The binder covered a surface of a DUF2283 domain-containing protein from Actinomycetes that was made up of several strands and their adjoining loops, with acidic side chains scattered among small nonpolar patches. All structures and binding changes reported here came from a computational model, and none was measured.

Target sequence: MRISCDPEADAAMIYLVDLIKPGEAVEQVVVDDVPGPGELVLDFDASGRILAIEVIGASRLLPEGLVAGLEG

Starting binder sequence: MSKYMENLLKIIERIKEILEKIKKSPFKDKETVEYLEESIEILEKKAEELKSEDPEKVEDILLYLIDYGIDVARKAGRALYKLEKEEKQ

Predicted structure:
């Protein structure tokens, strides 16, 4: 599991697998009923297993220590 | 209609919904709107062409379009968030 940040967009990706191959993510579920601004987007494979969590508004929605450790 | 076609159409609709919100923002930029409009046009045209095809024969094409659509949706969502943040300042 790894986290990749895009500070300019205030977005992060939490990868639950080491590699998502092209075409492996086939369905998305948006969760926008979160506390405050932002949303989560869950990426699923064809079997319905979660591959990644996209976090929009990462500076607000993720623990500060987690995001700060990943900024480069 | 195949599951992959259903998924593709849902992704297209999400992109369209995001674009409509972006177009209402006073902070929208022309390049972002054009990118999203062009991407939607491509996705809708390809989806329509594939609706009459045998799903098993076009599965790889559908998966490619889903991958492309997910990338567009991600960019659209990030763009909308940026505009909404600016509106609240």
């Amino acid at each position: 599991m790894r986290i990749s940040c895009d500070p300019e967009a205030d977005a992060a990706m939490i990868y639950l697998v080491d590699l998502i191959k092209p075409g492996e993510a086939v369905e998305q579920v948006v969760v926008d009923d979160v506390p405050g601004p932002g949303e989560l987007v869950l990426d699923f494979d064809a079997s319905g297993r979660i591959l990644a969590i996209e976090v929009i508004g990462a500076s607000r929605l993720l623990p500060e220590g987690l995001v700060a450790g990943l900024e480069g | 209609m195949s599951k992959y076609m259903e998924n593709l159409l849902k992704i297209i609709e999400r992109i369209k919904e995001i674009l409509e919100k972006i177009k209402k923002s006073p902070f929208k930029d022309k390049e972002t709107v054009e990118y999203l409009e062009e991407s939607i046009e491509i996705l809708e045209k390809k989806a329509e062409e594939l609706k009459s095809e045998d799903p098993e024969k076009v599965e790889d094409i559908l998966l490619y379009l889903i991958d492309y659509g997910i990338d567009v949706a991600r960019k659209a969502g990030r763009a909308l968030y940026k505009l909404e943040k600016e509106e609240k300042q």

The starting design, an 89-residue minibinder, met the target through helices 1 and 3. Binder Tyr4, Asn7 and Ile66 gathered around target Val26, while binder Arg14, Arg74 and Arg78 paired with acidic residues and binder Tyr81 lay against target Ile56 and its neighbours. Each trial made substitutions in the current lead, initially this design.

Trial 1 tested Ile66Ala+Ile70Lys on helix 3, where Ile66 had packed against target Val26 and Ile70 against target Ala25 and Gln28. Predicted binding was far weaker than for the current lead. The model could not place the variant reliably. Shrinking one isoleucine and charging the other may have removed nonpolar packing, although the two effects could not be separated.

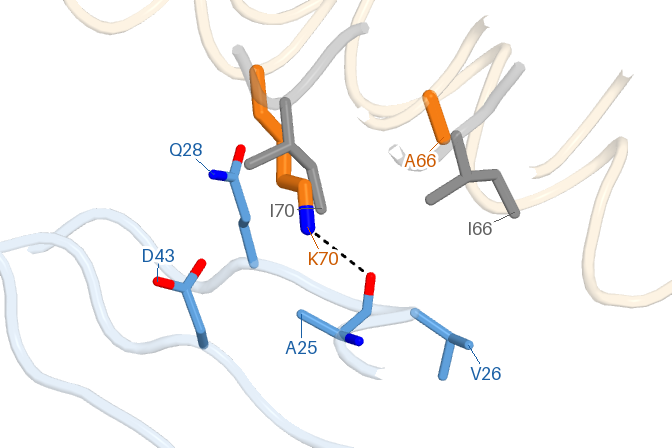
Ile66Ala+Ile70Lys near target Ala25, Val26 and Gln28, with old side chains in gray, new ones in orange and target residues in blue. The close-ups each come from a single predicted structure, whose polar contacts are dashed; the description keeps to bonds found in a majority of the models.

Trial 2 introduced Ala73Trp+Arg78Asp. Ala73 had grazed target Gln28, and Arg78 had formed a salt bridge with target Asp6 while resting on Ala9 and Ala11. The variant was predicted to underperform the current lead by a wide margin. No dependable binding mode emerged. Aspartate could have been repelled by the acidic surface, and tryptophan may have been too bulky.

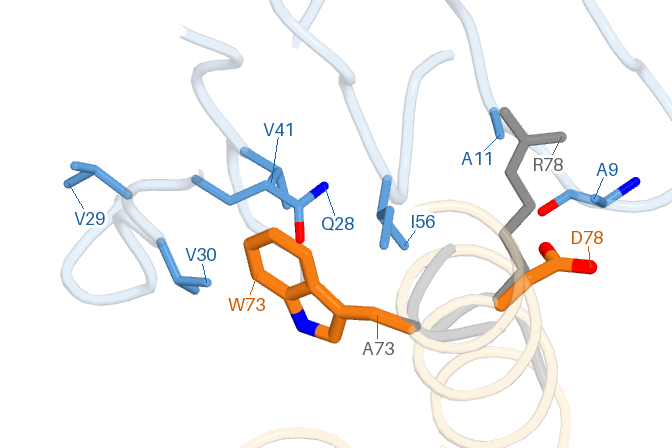
Ala73Trp+Arg78Asp, overlaid on the earlier design's pose, with target Ala9, Ala11, Gln28, Val30 and Val41.

Trial 3 made the single substitution Leu63Lys, at a helix 3 position that had only brushed target Gly23 and Val26. The model predicted a better binder, which became the current lead. Lys63 packed against target Val26, probably through the hydrocarbon part of its side chain. Its charge may also have suited the acidic target, although no salt bridge appeared.

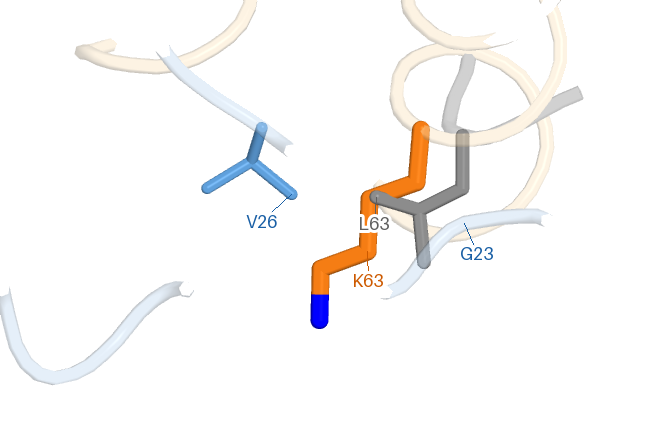
Leu63Lys beside target Gly23 and Val26.

Trial 4 combined Leu50Tyr on helix 2 with Tyr64Met on helix 3. Neither original residue had kept steady contact with the target. The current lead was outperformed in predicted binding, and both substitutions were carried forward. Tyr50 stayed off the interface, whereas Met64 packed against target Pro22. A flexible nonpolar chain on the proline ring was a plausible source of the gain, but was not tested alone.

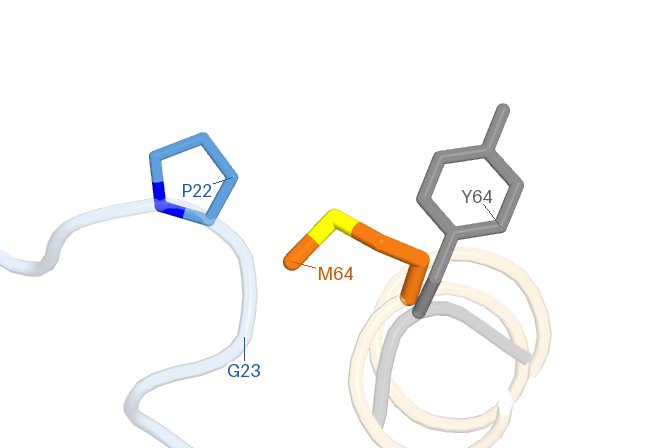
Tyr64Met beside target Pro22 and Gly23.

Trial 5 tested Ile18Asp+Ala73Ser+Tyr81Lys. Ile18 had made no lasting target contact, and Ala73 had grazed target Gln28. Tyr81 had hydrogen-bonded to target Asp10 and packed against it, Pro37, Ile56 and Gly57. Relative to the current lead, the modelled interaction was much weaker. Asp18 and Ser73 added no contacts, and Lys81 retained only target Ile56. Loss of the broad aromatic contact was a likely cause, though aspartate may also have destabilized helix 1.

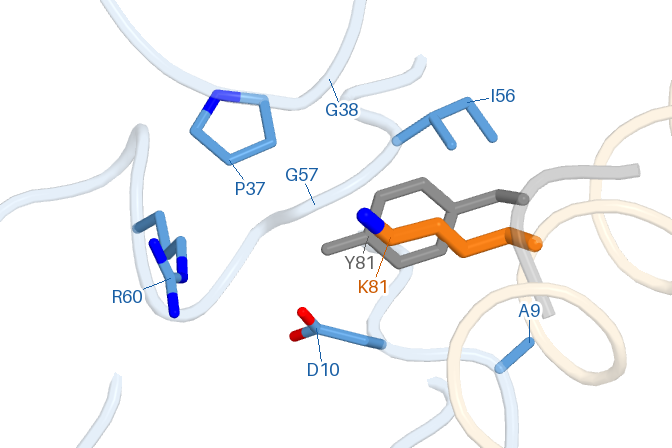
Tyr81Lys with target Asp10, Pro37, Ile56 and Gly57.

Trial 6 introduced Lys63Arg+Met64Tyr+Ile66Asp. Lys63 had rested on target Gly23 and Val26, Met64 on target Pro22, and Ile66 on target Val26. Per the model, the combination probably impaired recognition severely, and the complex could not be positioned with confidence. A carboxylate against valine seemed the poorest chemical match, but the trial also reversed the earlier change at position 64.

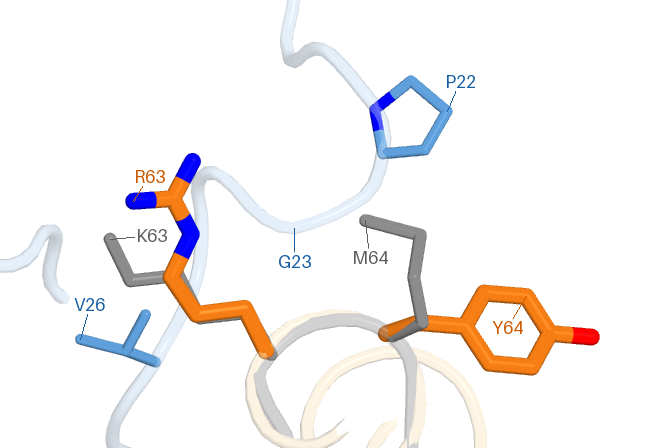
Lys63Arg and Met64Tyr, overlaid on the earlier design's pose, with target Pro22, Gly23 and Val26.

Trial 7 combined Glu34Lys+Asp67Ser+Ala73Ser. Glu34, on helix 2, had lacked steady target contact, Asp67 had packed against target Pro22, and Ala73 had grazed target Gln28. Predicted binding was stronger, and this variant became the current lead. Lys34 remained off the interface, while Ser67 hydrogen-bonded to the backbone of target Gly23 and Ser73 to target Gln28. Binder Ile11 also gained packing on that glutamine, and binder Arg14 lost its hydrogen bond to it. The small hydroxyl groups and the less negative charge may both have helped, although Ser73 had formed no such bond in trial 5.

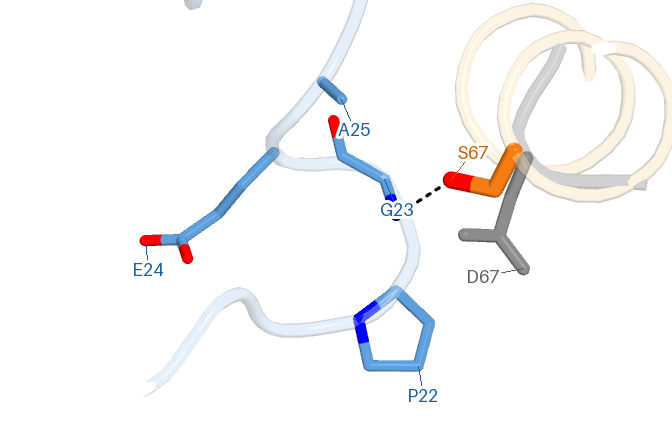
Asp67Ser beside target Pro22, Gly23, Glu24 and Ala25.

Trial 8 tested Glu48Ser+Tyr81Lys. Glu48 had sat away from the interface on helix 2, while Tyr81 had covered target Asp10, Pro37, Gly38, Ile56 and Gly57. The variant was expected to bind less well than the current lead. Ser48 made no steady contact, and Lys81 reached only target Ala9 and Ile56. New hydrogen bonds from binder Lys85 to the backbone of target Pro7 and Glu8 apparently did not make up for the missing ring.

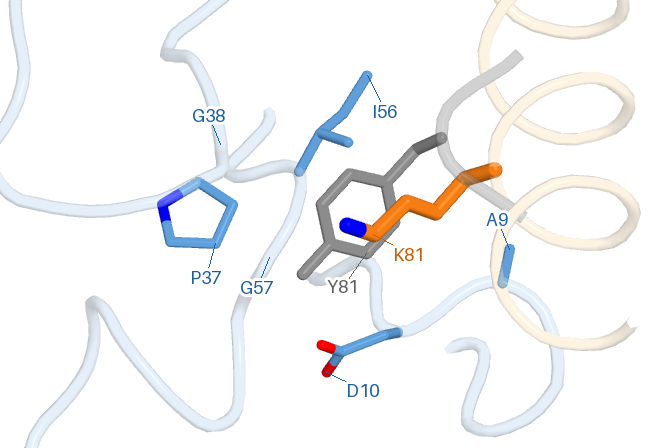
Tyr81Lys with target Ala9, Asp10, Pro37, Gly38 and Ile56.

Trial 9 introduced Lys63Ile+Ser67Asn+Arg78Glu. Lys63 had packed against target Gly23 and Val26, Ser67 had bonded to the target Gly23 backbone, and Arg78 had formed salt bridges with target Asp6 and Glu54. The prediction was a far worse binder. Ile63 kept the same partners and Asn67 bonded to the target Ala25 backbone, but Glu78 put negative charge beside both acidic residues. Binder Arg74 picked up a salt bridge to target Glu54, while binder Lys3 and Met64 lost target Glu27 and Pro22, respectively. Repulsion at position 78 was the likeliest explanation, consistent with trial 2.

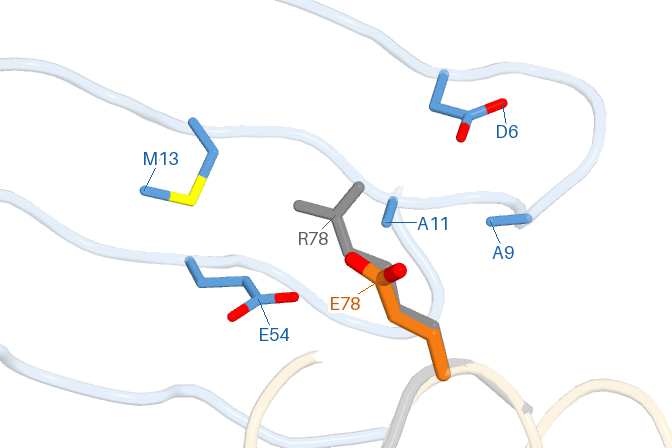
Arg78Glu with target Asp6, Ala9, Ala11 and Glu54.

Trial 10 combined Gly77Gln+Tyr81Asn+Lys82Gly. Gly77 had skimmed target Ile56, Tyr81 had covered the patch around it, and Lys82 had formed a salt bridge with target Glu8. The current lead remained the better predicted binder. Gln77 and Asn81 both packed against target Ile56, and Asn81 bonded to the target Ala9 backbone. However, the wider tyrosine contact and the salt bridge were gone, and either loss could have outweighed these gains.

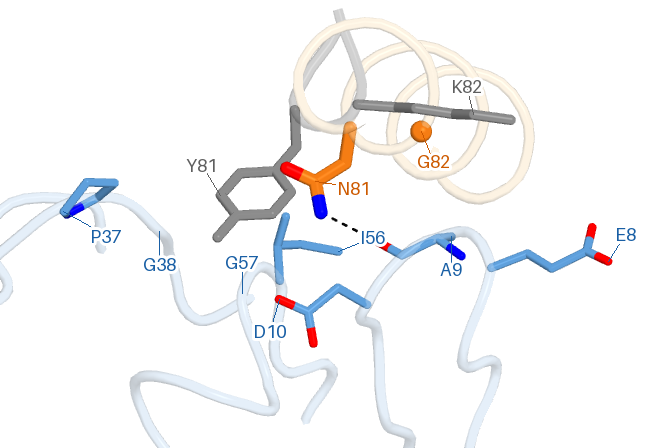
Tyr81Asn and Lys82Gly with target Glu8, Ala9, Asp10, Pro37 and Ile56.

Trial 11 tested Ile66Val, shortening a side chain that had packed against target Val26. The modelled interaction was neither clearly stronger nor weaker, and the lead was retained. Val66 kept the contact, and binder Ile70 gained packing on target Val26 and Glu27. A slightly smaller branched hydrophobe thus appeared sufficient.

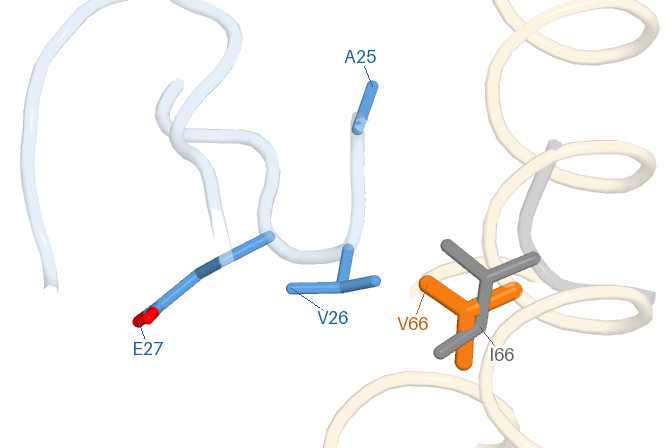
Ile66Val beside target Ala25, Val26 and Glu27.

Trial 12 introduced Tyr4Val+Lys63Gln+Ile70Tyr. Tyr4 and Lys63 had both contacted target Val26, with Lys63 also on target Gly23, and Ile70 had rested on target Ala25. Per the model, recognition was probably greatly impaired. No trustworthy arrangement of the complex was found. The substitutions may together have disrupted the fit around this segment, but none could be singled out.

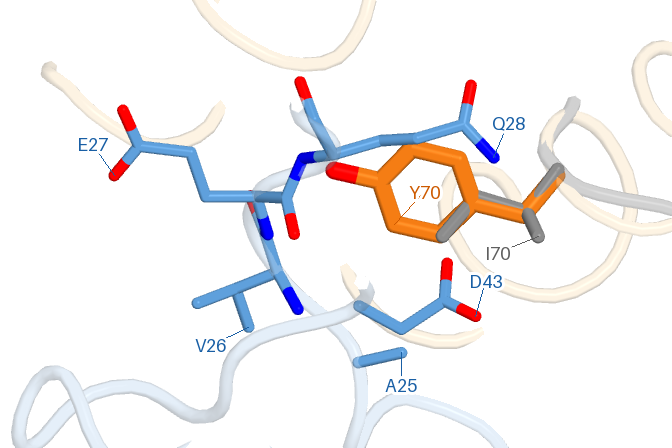
Ile70Tyr with target Ala25, Val26, Gln28 and Asp43.

Trial 13 made Tyr4Leu, replacing a helix 1 ring that had packed against target Val26. Predicted binding was about equivalent, and the lead did not change. Leu4 contacted the same valine, suggesting that nonpolar bulk mattered here more than the ring or its hydroxyl.

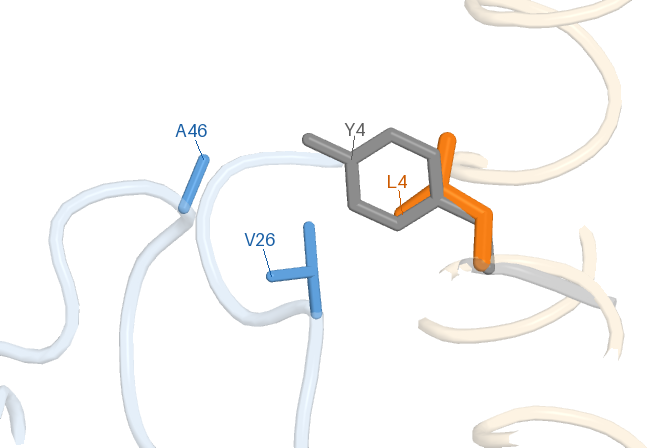
Tyr4Leu with target Val26 and Ala46.

Trial 14 combined Leu9Glu+Ser67Glu+Ile70Arg. Leu9 had made no steady target contact, Ser67 had bonded to the target Gly23 backbone, and Ile70 had packed against target Ala25. The variant was predicted to fall short of the current lead. Glu9 stayed off the interface and Glu67 lost the hydrogen bond. Arg70 packed against target Ala25 and Gln28 and formed a salt bridge with target Asp43, but binder Ile11 and Ser73 lost target Gln28, and binder Arg74 lost target Met13. The arginine may have displaced useful contacts, and the added glutamates may have suited the acidic target poorly.

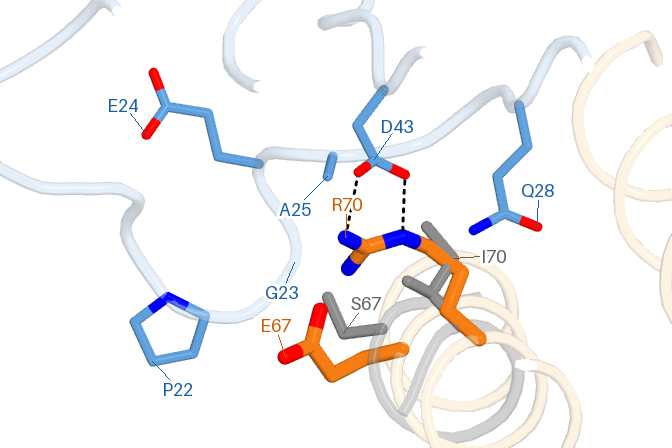
Ser67Glu and Ile70Arg with target Gly23, Ala25, Gln28 and Asp43.

Trial 15 tested Ile11Val on helix 1, where Ile11 had packed against target Gln28. The model predicted essentially no change in binding, and the lead was kept. Val11 only grazed the glutamine, so this packing probably contributed little.

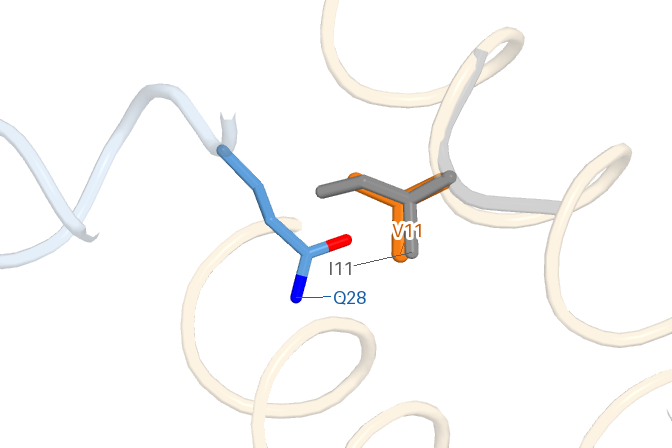
Ile11Val beside target Gln28.

Trial 16 introduced Arg14His. Arg14 had packed against target Val30 and formed a salt bridge with target Glu39. The current lead was the better binder in the prediction. His14 kept the valine contact but lost the salt bridge, probably because histidine is shorter and mostly uncharged.

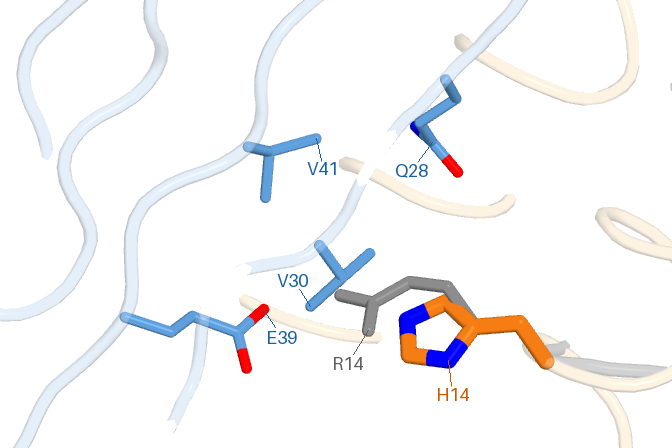
Arg14His with target Gln28, Val30, Glu39 and Val41.

Trial 17 combined Ile66Ala+Tyr81Lys, altering residues that had packed against target Val26 and the target Ile56 patch, respectively. Relative to the current lead, the computed interaction was far weaker. Ala66 still touched target Val26, but binder Tyr4 shifted from it to target Ala46. Lys81 contacted target Ala9, Asp10 and Ile56 and lost Pro37, Gly38 and Gly57. The decline exceeded that in trial 8, which shared Tyr81Lys, suggesting that alanine was too small at position 66.

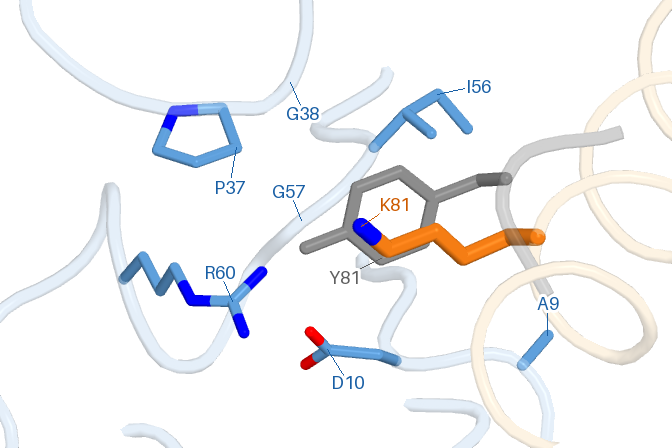
Tyr81Lys with target Ala9, Asp10, Pro37, Ile56 and Gly57.

Trial 18 tested Arg74Glu. Arg74 had packed against target Met13 and Glu54 and formed a salt bridge with target Asp43. Per the model, the substitution probably impaired recognition. Glu74 lost the methionine contact and sat close to both target carboxylates, so repulsion had likely replaced attraction.

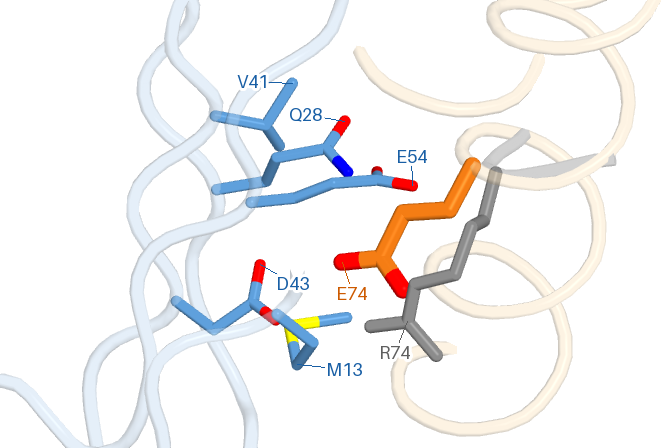
Arg74Glu with target Met13, Asp43 and Glu54.

Trial 19 introduced Asn7Val+Leu36Ile+Ile70Arg. Asn7 had hydrogen-bonded to the target Val26 backbone and packed against target Glu27, Leu36 had lain off the interface, and Ile70 had rested on target Ala25. Predicted binding was far weaker, and the model settled on no reliable complex. Valine cannot form that side-chain hydrogen bond. Because Arg70 had allowed a defined interface in trial 14, losing Asn7 was a plausible, though unisolated, cause.

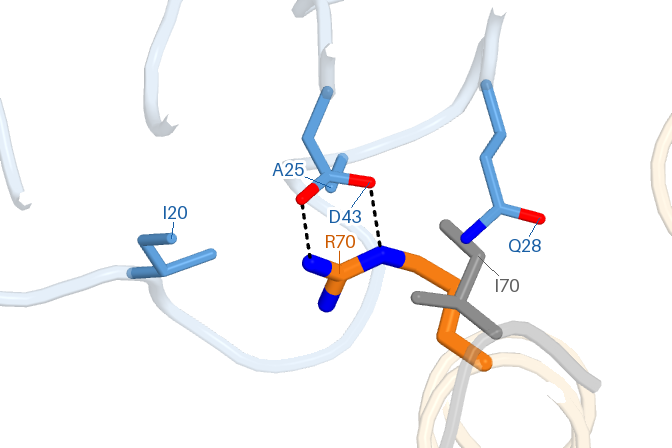
Ile70Arg with target Ala25, Gln28 and Asp43.

The best design overall was the lead from trial 7, carrying Glu34Lys+Leu50Tyr+Leu63Lys+Tyr64Met+Asp67Ser+Ala73Ser. It was predicted to bind far better than the starting design, through a confidently modelled interface.

Final binder sequence: MSKYMENLLKIIERIKEILEKIKKSPFKDKETVKYLEESIEILEKKAEEYKSEDPEKVEDILKMLISYGIDVSRKAGRALYKLEKEEKQ

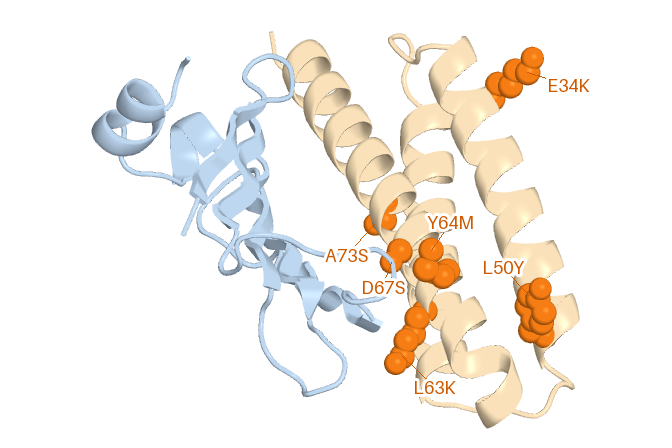
The final complex, with the target in pale blue, the binder in pale orange and side chains that differ from the start as orange spheres.

Overall, the predictions favored a binder that offered positive charge to the target's acidic residues. Binder Arg14 paired with target Glu39, Arg74 with target Asp43, and Arg78 with target Asp6 and Glu54, with single substitutions supporting the first two. They also favored a broad aromatic side chain at binder position 81, over target Pro37, Ile56 and Gly57.

Around target Pro22 to Gln28, the predictions favored nonpolar packing from binder positions 4 (tyrosine or leucine), 66 (isoleucine or valine) and 70 (isoleucine), together with Lys63 and Met64. Hydrogen bonds from binder Asn7, Ser67 and Ser73 completed this contact. The choices to avoid were acidic residues at 74 or 78, histidine at 14, lysine or asparagine at 81, alanine or aspartate at 66, and charged or aromatic residues at 70, although most of these were tested only in combination.